Scientist: The target is a DUF732 domain-containing protein from Geodermatophilaceae, possibly just one domain of it: MAACGGEADEEAVQTAPAAEPAEPTEPYDVYLEEMDSAGLTPEVKPDEAVSVAGNTCDNTLPEMREFLTTMQTLYTGTEYDHFLEGRAYFIDAYCPNIRVVYDAATEAVAGVIVPPAGS

The starting design is a 92-residue minibinder: NYKKELKRVKYILYFIMMVIQIALPKSGSRKSRKTLRELKSEAQSVYNEFRSFVRSIKEGKIDDPEEEQKKIADLQSRAKKIKEKLLEVIRQ

Folding the sequences together gives this model.
Amino acid sequence: MAACGGEADEEAVQTAPAAEPAEPTEPYDVYLEEMDSAGLTPEVKPDEAVSVAGNTCDNTLPEMREFLTTMQTLYTGTEYDHFLEGRAYFIDAYCPNIRVVYDAATEAVAGVIVPPAGS
Amino acid sequence: NYKKELKRVKYILYFIMMVIQIALPKSGSRKSRKTLRELKSEAQSVYNEFRSFVRSIKEGKIDDPEEEQKKIADLQSRAKKIKEKLLEVIRQ
Repeated sequence: MAACGGEADEEAVQTAPAAEPAEPTEPYDVYLEEMDSAGLTPEVKPDEAVSVAGNTCDNTLPEMREFLTTMQTLYTGTEYDHFLEGRAYFIDAYCPNIRVVYDAATEAVAGVIVPPAGS
Repeated sequence: NYKKELKRVKYILYFIMMVIQIALPKSGSRKSRKTLRELKSEAQSVYNEFRSFVRSIKEGKIDDPEEEQKKIADLQSRAKKIKEKLLEVIRQ
């Protein structure tokens, strides 16, 4: 195979790392992976994550509705949908037990959240 | 019991900060941006007092339940007033 003449030395020099990324176990890394897979830019920075979780994970339904209603007045078009999706990934990573409250709040404000088919 | 009220104060302060963070770059009015920056500064001050108060409780430096309740009520009242002004500004 002429294409492989220097390949033994090139392959040794170009040692591919055997350590492909392990699945993330830290909540923030799980959040980042979901955002990246969805093509979204994370709006929660690493040094903010514990504080945002501590607030969001304790929200009552009325508090969550108030927050989402207010954010809806600030965003346009797909910005709001992207914000809602990103926040859902954050909640799933940090406090999945609150996801039902979040979904109820988004339904009350923006209608039923349907994960985008084929997005 | 005061944990529930502390969580409410924390919610109001984070609501204010998150809303201002999004509203500032979207505001087209110089007057609104100035007001938003002033509200942010006021909220930061209340938040700093809140953090200091929570730290004092954790360190056992406050052992008077009535003093604790008065401080929590004060922080909540100030945070609610800032929130009311904020909602008024973004509605315009």

Where do they meet?

Colleague: The binder's first helix runs across the target's Gly54 and Asn55, acidic Glu63 and Glu66, and a largely nonpolar stretch of Phe67, Thr70, Met71, Leu74 and Tyr75, with Glu79 beyond. The third helix adds support. Every structure and effect on binding here comes from computational prediction rather than a laboratory test.

Scientist: Does the K7Y+K10R variant lose or gain affinity relative to the start?

Colleague: It loses predicted affinity. In the binder's first helix, Tyr7 only grazes the target's Asp58, as lysine does, and Arg10 preserves the hydrogen bond to the target's Gly54 backbone. Binder Tyr11 even adds a backbone hydrogen bond with target Asn55, so the contacts don't explain the loss.

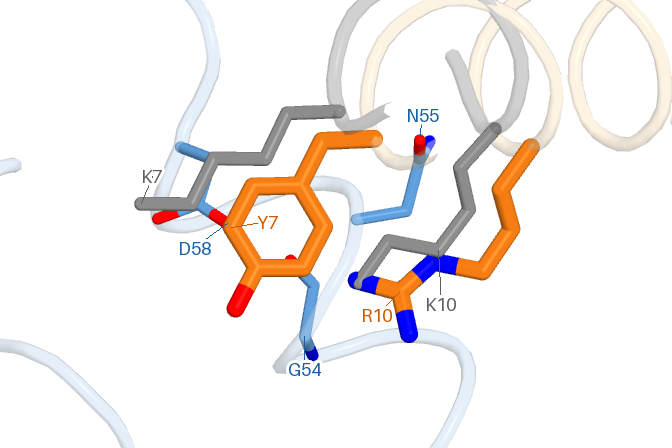
K10R and K7Y near the target's Gly54, Asn55 and Asp58, with old side chains gray, new ones orange and target residues blue. The close-ups each come from a single predicted structure, whose polar contacts are dashed; a bond that most other predictions lack is treated as absent in the text.

Scientist: Where does K10E+L87F fall: stronger binder, weaker binder or no change?

Colleague: A far weaker binder is predicted, with no reliable placement on the target. Binder position 10 turns negative near the target's Asp58, which could repel it. The third helix also gains a bulky ring where Leu87 just brushes target Thr70. Either could be responsible.

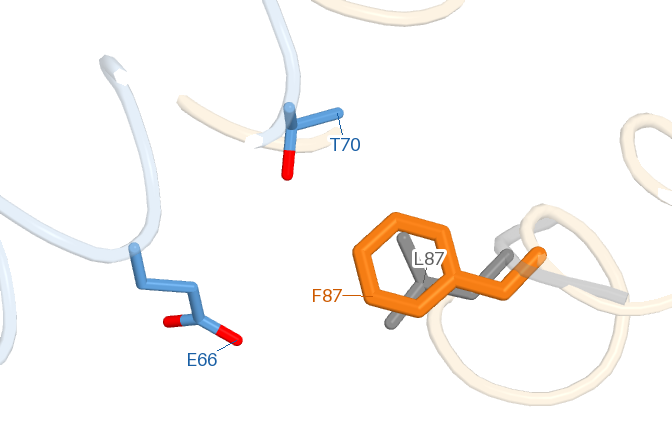
L87F laid onto the earlier pose, near the target's Glu66 and Thr70.

Scientist: Does K10S+Y14I make the binder less effective?

Colleague: Yes, much less effective in the model. Serine at binder position 10 loses the hydrogen bond to target Gly54 and scarcely reaches Asn55. Ile14 keeps tyrosine's contact with target Asn55 but not Ser51. Shortening both side chains may leave this patch too loosely held.

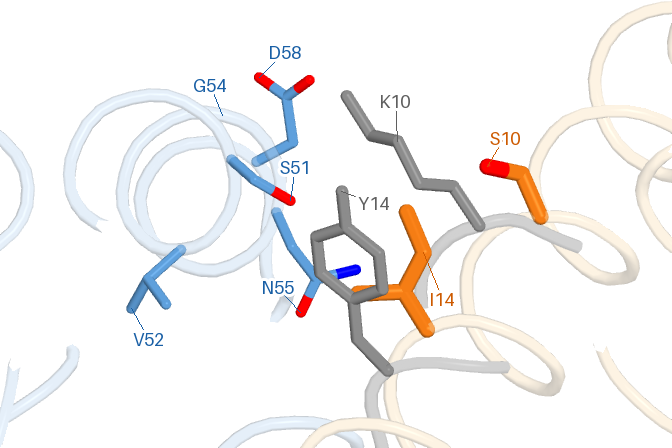
Y14I and K10S beside the target's Ser51, Gly54 and Asn55.

Scientist: Does K10R+V54A improve binding?

Colleague: Yes, the prediction improves, making this the best design so far. Binder Arg10 lies against the target's Gly54 and Asn55, where lysine offers a backbone hydrogen bond; its broad guanidinium group may cover that surface better. Binder position 54, in the second helix, has no lasting target contact either way. Still, Arg10 loses alongside Tyr7, so I can't credit it alone.

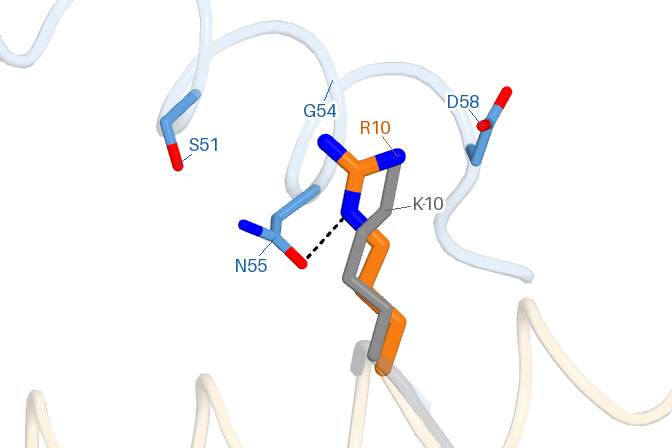
K10R beside the target's Gly54 and Asn55.

Scientist: Is K7A+R10Y+M18H+K26H a gain or a loss?

Colleague: Seemingly a large loss, and the modelled pose is uncertain. The substitutions remove side chains along the first helix: Lys7 against target Asp58, Arg10 against Gly54 and Asn55, Met18 against Phe67, and Lys26, which forms a salt bridge with Glu79. Mostly neutral histidine is probably a poor substitute in that charge pair, but the effects are inseparable.

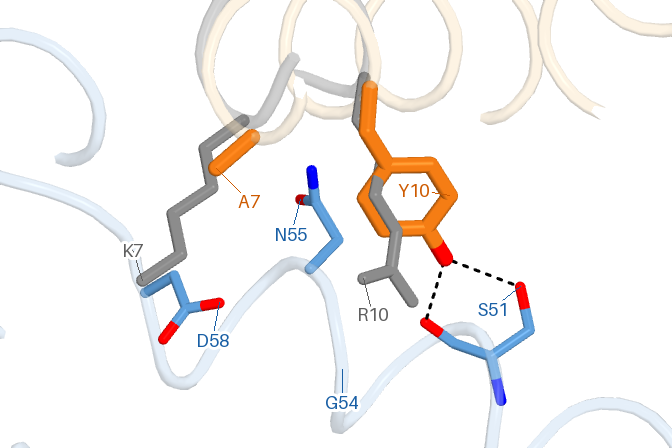
R10Y and K7A near the target's Gly54, Asn55 and Asp58.

Scientist: Does R10W+F15I lose or gain affinity against the best design so far?

Colleague: Neither, by prediction, so it isn't kept. Binder Trp10 moves to the target's Ser51 and Val52, while Ile15 retains Phe67 but lets go of Glu66 and Thr70. Binder Lys7 trades target Asp58 for hydrogen bonds with Gly54 and Asn55, and Tyr11 loses its hold on Asn59 and the Glu63 backbone. The rearranged contacts may simply balance.

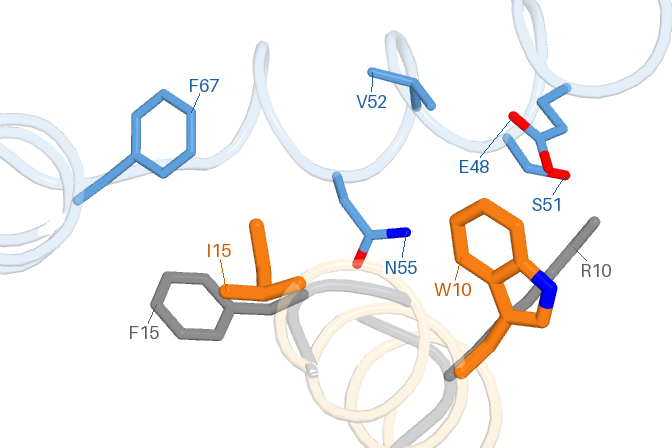
R10W and F15I near the target's Ser51, Val52 and Phe67, with the old binder laid onto the new pose.

Scientist: How would you sort R10Y+I22M: stronger, weaker or unchanged?

Colleague: Much weaker, as computed, with no trustworthy pose. The binder gives up Arg10 against target Gly54 and Asn55, and Ile22, nestled among Met71, Leu74 and Tyr75. Flexible methionine might fit there less snugly than branched isoleucine, though Tyr10 is also suspect, having appeared in an earlier large loss.

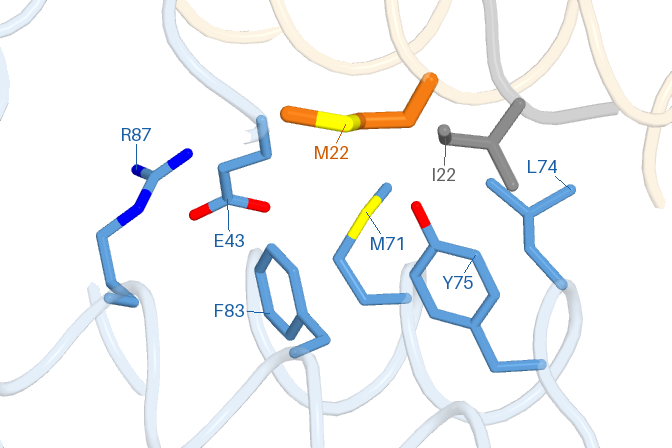
I22M among the target's Met71, Leu74 and Tyr75.

Scientist: Does R30K+I90L leave the binder less effective?

Colleague: No, it is predicted to be about equally effective, and it isn't adopted. Binder position 30, in the second helix, stays positive and makes no consistent target contact. In the third helix, Ile90 rests on target Leu74, whereas leucine only skims Leu74 and Thr70. This edge seems to tolerate a conservative swap.

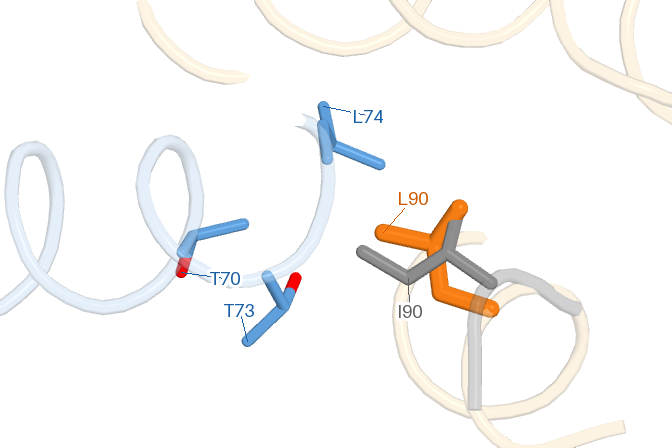
I90L near the target's Thr70 and Leu74.

Scientist: Does K4R+K7A+R8H+I57V improve binding?

Colleague: Yes, predicted binding improves, and all four substitutions enter the best design so far. Unlike lysine, binder Arg4 engages the target, hydrogen bonding to the Asp58 backbone and forming a salt bridge with Glu63. His8 stays against Glu63, with a hydrogen bond replacing arginine's salt bridge. Ala7 gives up Asp58, and binder position 57 remains out of contact. Arginine's reach and multiple hydrogen donors plausibly suit this acidic corner, though its contribution isn't isolated.

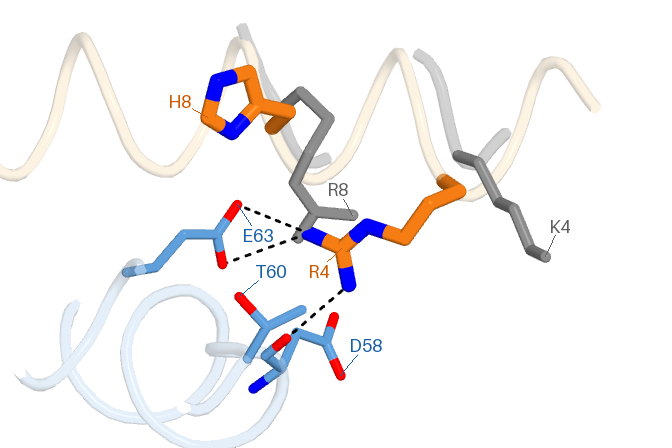
R8H and K4R beside the target's Asp58, Thr60 and Glu63.

Scientist: Would you call M18R+K26Y a gain or a loss?

Colleague: Seemingly a heavy loss; the model cannot place the binder reliably. Binder Met18 lies on the target's Phe67, and arginine could force a charge into that oily spot. Tyr26 cannot reproduce lysine's salt bridge with target Glu79. Both are plausible causes.

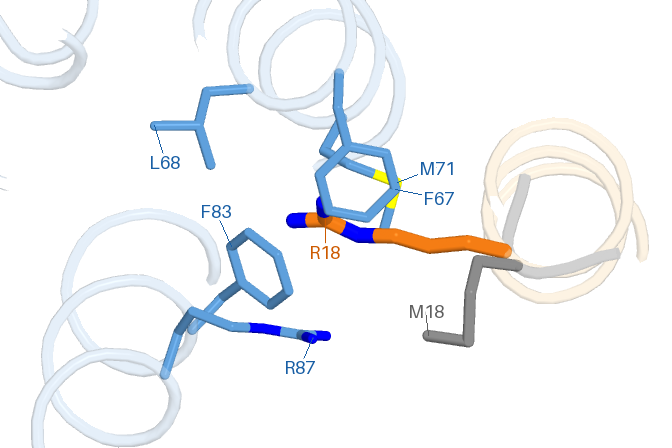
M18R laid onto the earlier pose, near the target's Phe67, Met71 and Arg87.

Scientist: Does R4Q+Y11R+Y14T+F15N lose or gain affinity?

Colleague: It loses a great deal of predicted affinity, and its pose is doubtful. Binder Arg4's charge toward target Glu63 disappears, along with three rings. In the best design so far, Tyr11 hydrogen bonds to the target's Glu63 and Glu66, Tyr14 touches Val52, Asn55 and Phe67 and bonds to Arg87, and Phe15 covers Glu66, Phe67 and Thr70. The polar replacements probably cannot cover so much surface.

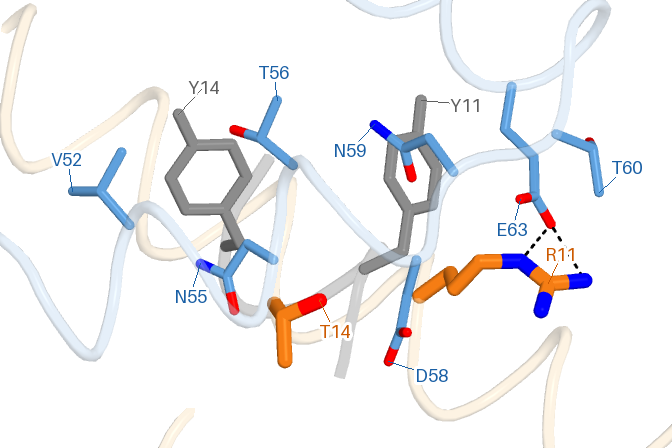
Y11R and Y14T near the target's Val52, Asn55 and Glu63.

Scientist: Is R10K+K26F stronger, weaker or unchanged?

Colleague: Far weaker in the prediction, without a dependable pose. Binder Arg10, by now hydrogen bonded to target Asn55, reverts to lysine, which the starting design accommodates. That makes me more suspicious of Phe26: it might still touch the target's Leu74 and Tyr75, but has no charge for Glu79.

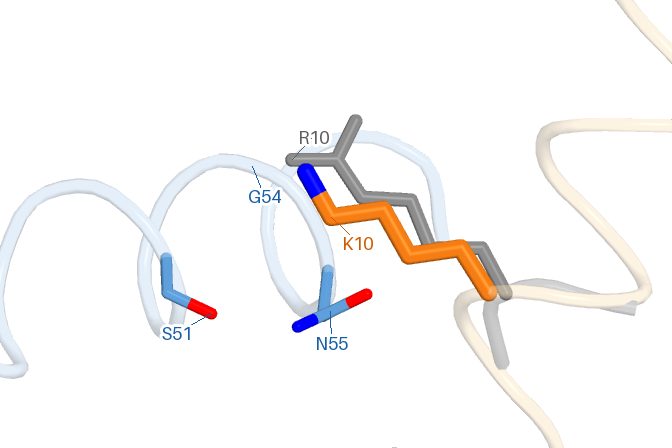
R10K laid onto the earlier pose, beside the target's Ser51, Gly54 and Asn55.

Scientist: Does R4Y+K26L make the binder less effective?

Colleague: Yes, predicted binding falls sharply and the placement becomes uncertain. The binder loses positive charges at both ends of its contact helix: Arg4, paired with target Glu63, and Lys26, paired with Glu79. Lysine may suit position 26 because its hydrocarbon stem meets the target's Leu74 and Tyr75 while its tip reaches the acid. Leucine offers only the hydrocarbon.

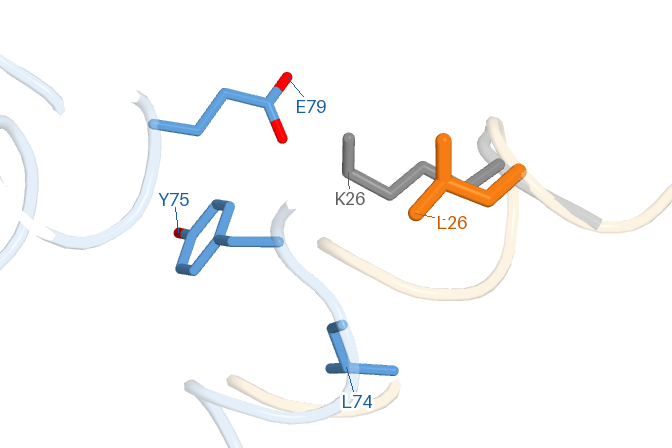
K26L laid onto the earlier pose, near the target's Leu74, Tyr75 and Glu79.

Scientist: Does I22F+L87V improve binding?

Colleague: No, it makes predicted binding much worse. Binder Phe22 keeps target Met71 and reaches Glu43, but abandons isoleucine's contacts with Leu74 and Tyr75. Val87 loses the faint touch on target Thr70. Binder Val19 gains target Phe67, yet His8, Arg10 and Tyr14 all shed contacts, suggesting that the larger ring may unseat the helix.

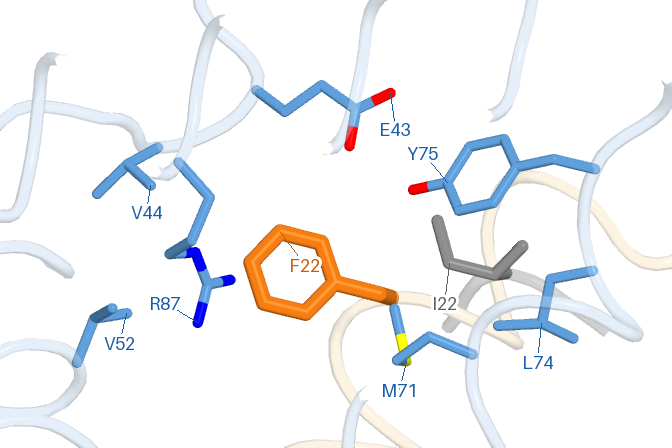
I22F among the target's Glu43, Met71, Leu74 and Tyr75.

Scientist: Is Y11R+F15L+V19I+Q21H a gain or a loss, in your view?

Colleague: Seemingly a large loss in the model. Binder Arg11 forms salt bridges with the target's Asp58 and Glu63 but drops tyrosine's hydrogen bonds to Glu66 and the Glu63 backbone. Leu15 also loses Glu66, His21 loses glutamine's light touch on Glu43 and Glu48, and His8 leaves Glu63. Binder Ile19 and Met18 gain nonpolar contacts, but neither those nor the new charge pairs appear to compensate.

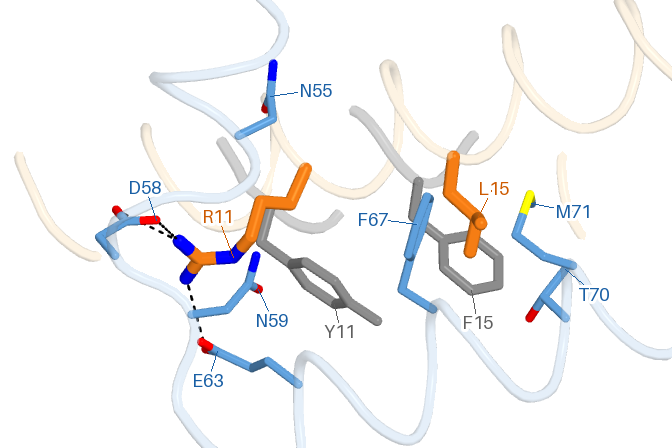
Y11R and F15L near the target's Asp58, Glu63, Phe67 and Thr70.

Scientist: Does R10A+M18L+Y47F+K83R lose or gain affinity?

Colleague: It loses heavily, as predicted, and no pose is convincing. Binder Ala10 lacks arginine's reach toward target Gly54 and Asn55, and Leu18 changes the shape presented to Phe67. The second helix's Tyr47 only brushes target Ser51, while the third helix's Lys83 pairs with Glu66, as arginine could in principle. Truncating Arg10 is a plausible cause, but unproven.

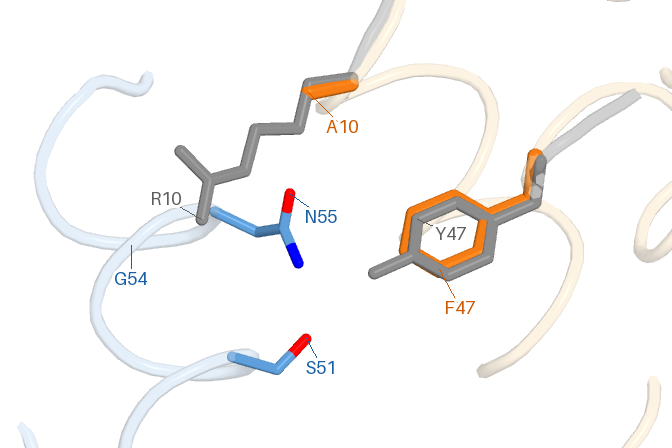
R10A and Y47F laid onto the earlier pose, near the target's Ser51, Gly54 and Asn55.

Scientist: Which bin takes R10I+F15H+Q21L+L87R: stronger, weaker or no change?

Colleague: Much weaker is the prediction, with the binder's position unresolved. Binder Ile10 cannot supply arginine's hydrogen bond to target Asn55, and His15 is more polar than the phenylalanine covering Phe67. Leu21 puts a greasy group near the target's Glu43 and Glu48, and Arg87 a charge near Thr70. Any of these could contribute.

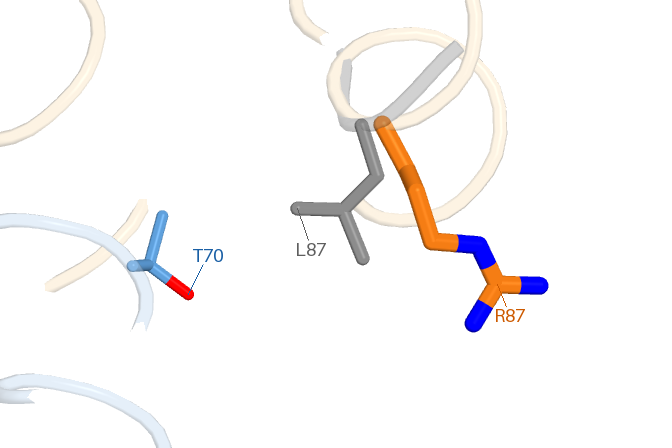
L87R laid onto the earlier pose, near the target's Thr70.

Scientist: Does Y14G+Q21K leave the binder less effective?

Colleague: No, more effective by prediction, and it becomes the best design so far. Binder Gly14 surrenders tyrosine's contacts with the target's Val52, Phe67 and Arg87, only grazing Asn55. But where glutamine hardly engages, Lys21 forms a salt bridge with target Glu48 and hydrogen bonds to the Glu43 backbone. Binder Met18 also reaches target Met71. The charge pair may outweigh the lost ring, or removing bulk may let the helix settle; these changes aren't tested separately.

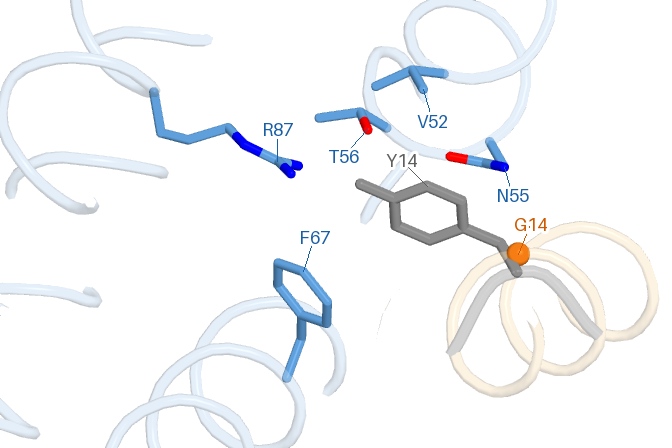
Y14G near the target's Val52, Asn55, Phe67 and Arg87.

Scientist: Does H8Y+F15Y+K21R+I90T improve binding?

Colleague: No, it makes predicted binding worse. Binder Tyr8 loses histidine's hold on target Glu63, and Arg4 loses both Asp58 and Glu63. Tyr15 adds a hydrogen bond to target Thr70, and Thr90 still meets Leu74. Binder Arg21 forms salt bridges with Glu43 and Glu48 but approaches the target's positive Arg87. That repulsion and the loosened start of the helix may outweigh the additions.

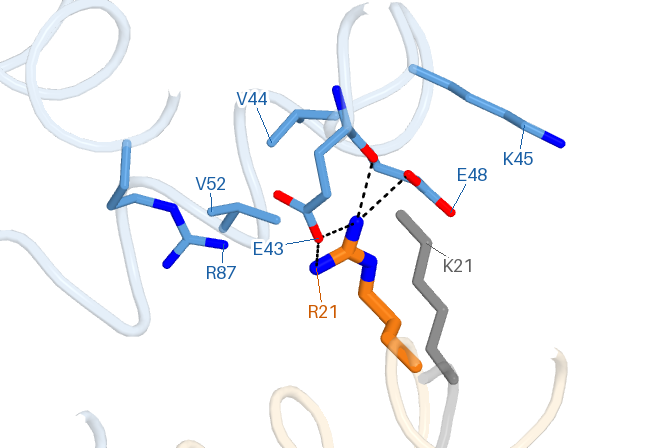
K21R among the target's Glu43, Glu48, Val52 and Arg87.

Scientist: Which design comes out best overall?

Colleague: The one combining K4R+K7A+R8H+K10R+Y14G+Q21K+V54A+I57V. It is predicted to bind far better than the start, with a confidently modelled interface. Its sequence is: NYKRELAHVRYILGFIMMVIKIALPKSGSRKSRKTLRELKSEAQSVYNEFRSFARSVKEGKIDDPEEEQKKIADLQSRAKKIKEKLLEVIRQ

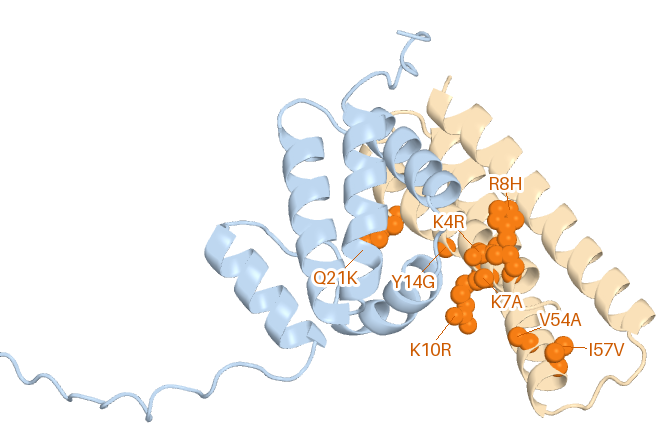
The final complex, with the target pale blue, the binder pale orange and side chains differing from the start as orange spheres.

Scientist: So what does this target want from a binder?

Colleague: The predictions favor a helix with a nonpolar middle and well-placed positive charges. Binder Phe15, Met18, Val19, Ile22 and Ala23, supported by Ile90, cover the target's stretch from Phe67 to Tyr75. Around them, Arg4 and His8 engage target Glu63, Lys21 pairs with Glu48, Lys26 with Glu79, and Lys83 with Glu66. Binder Tyr11 supplies a ring and hydrogen bonds at target Glu63 and Glu66. Position 10 favors a large side chain, with arginine against target Gly54 and Asn55 and tryptophan tolerated in one combination, while position 14 can do without its ring.

The predictions disfavor variants that remove Lys26's charge, replace Tyr11 with arginine, shorten or acidify position 10, put polar groups at 15 or 18, or exchange Ile22 for methionine or phenylalanine. Because the substitutions always come in groups, each of these preferences is an inference.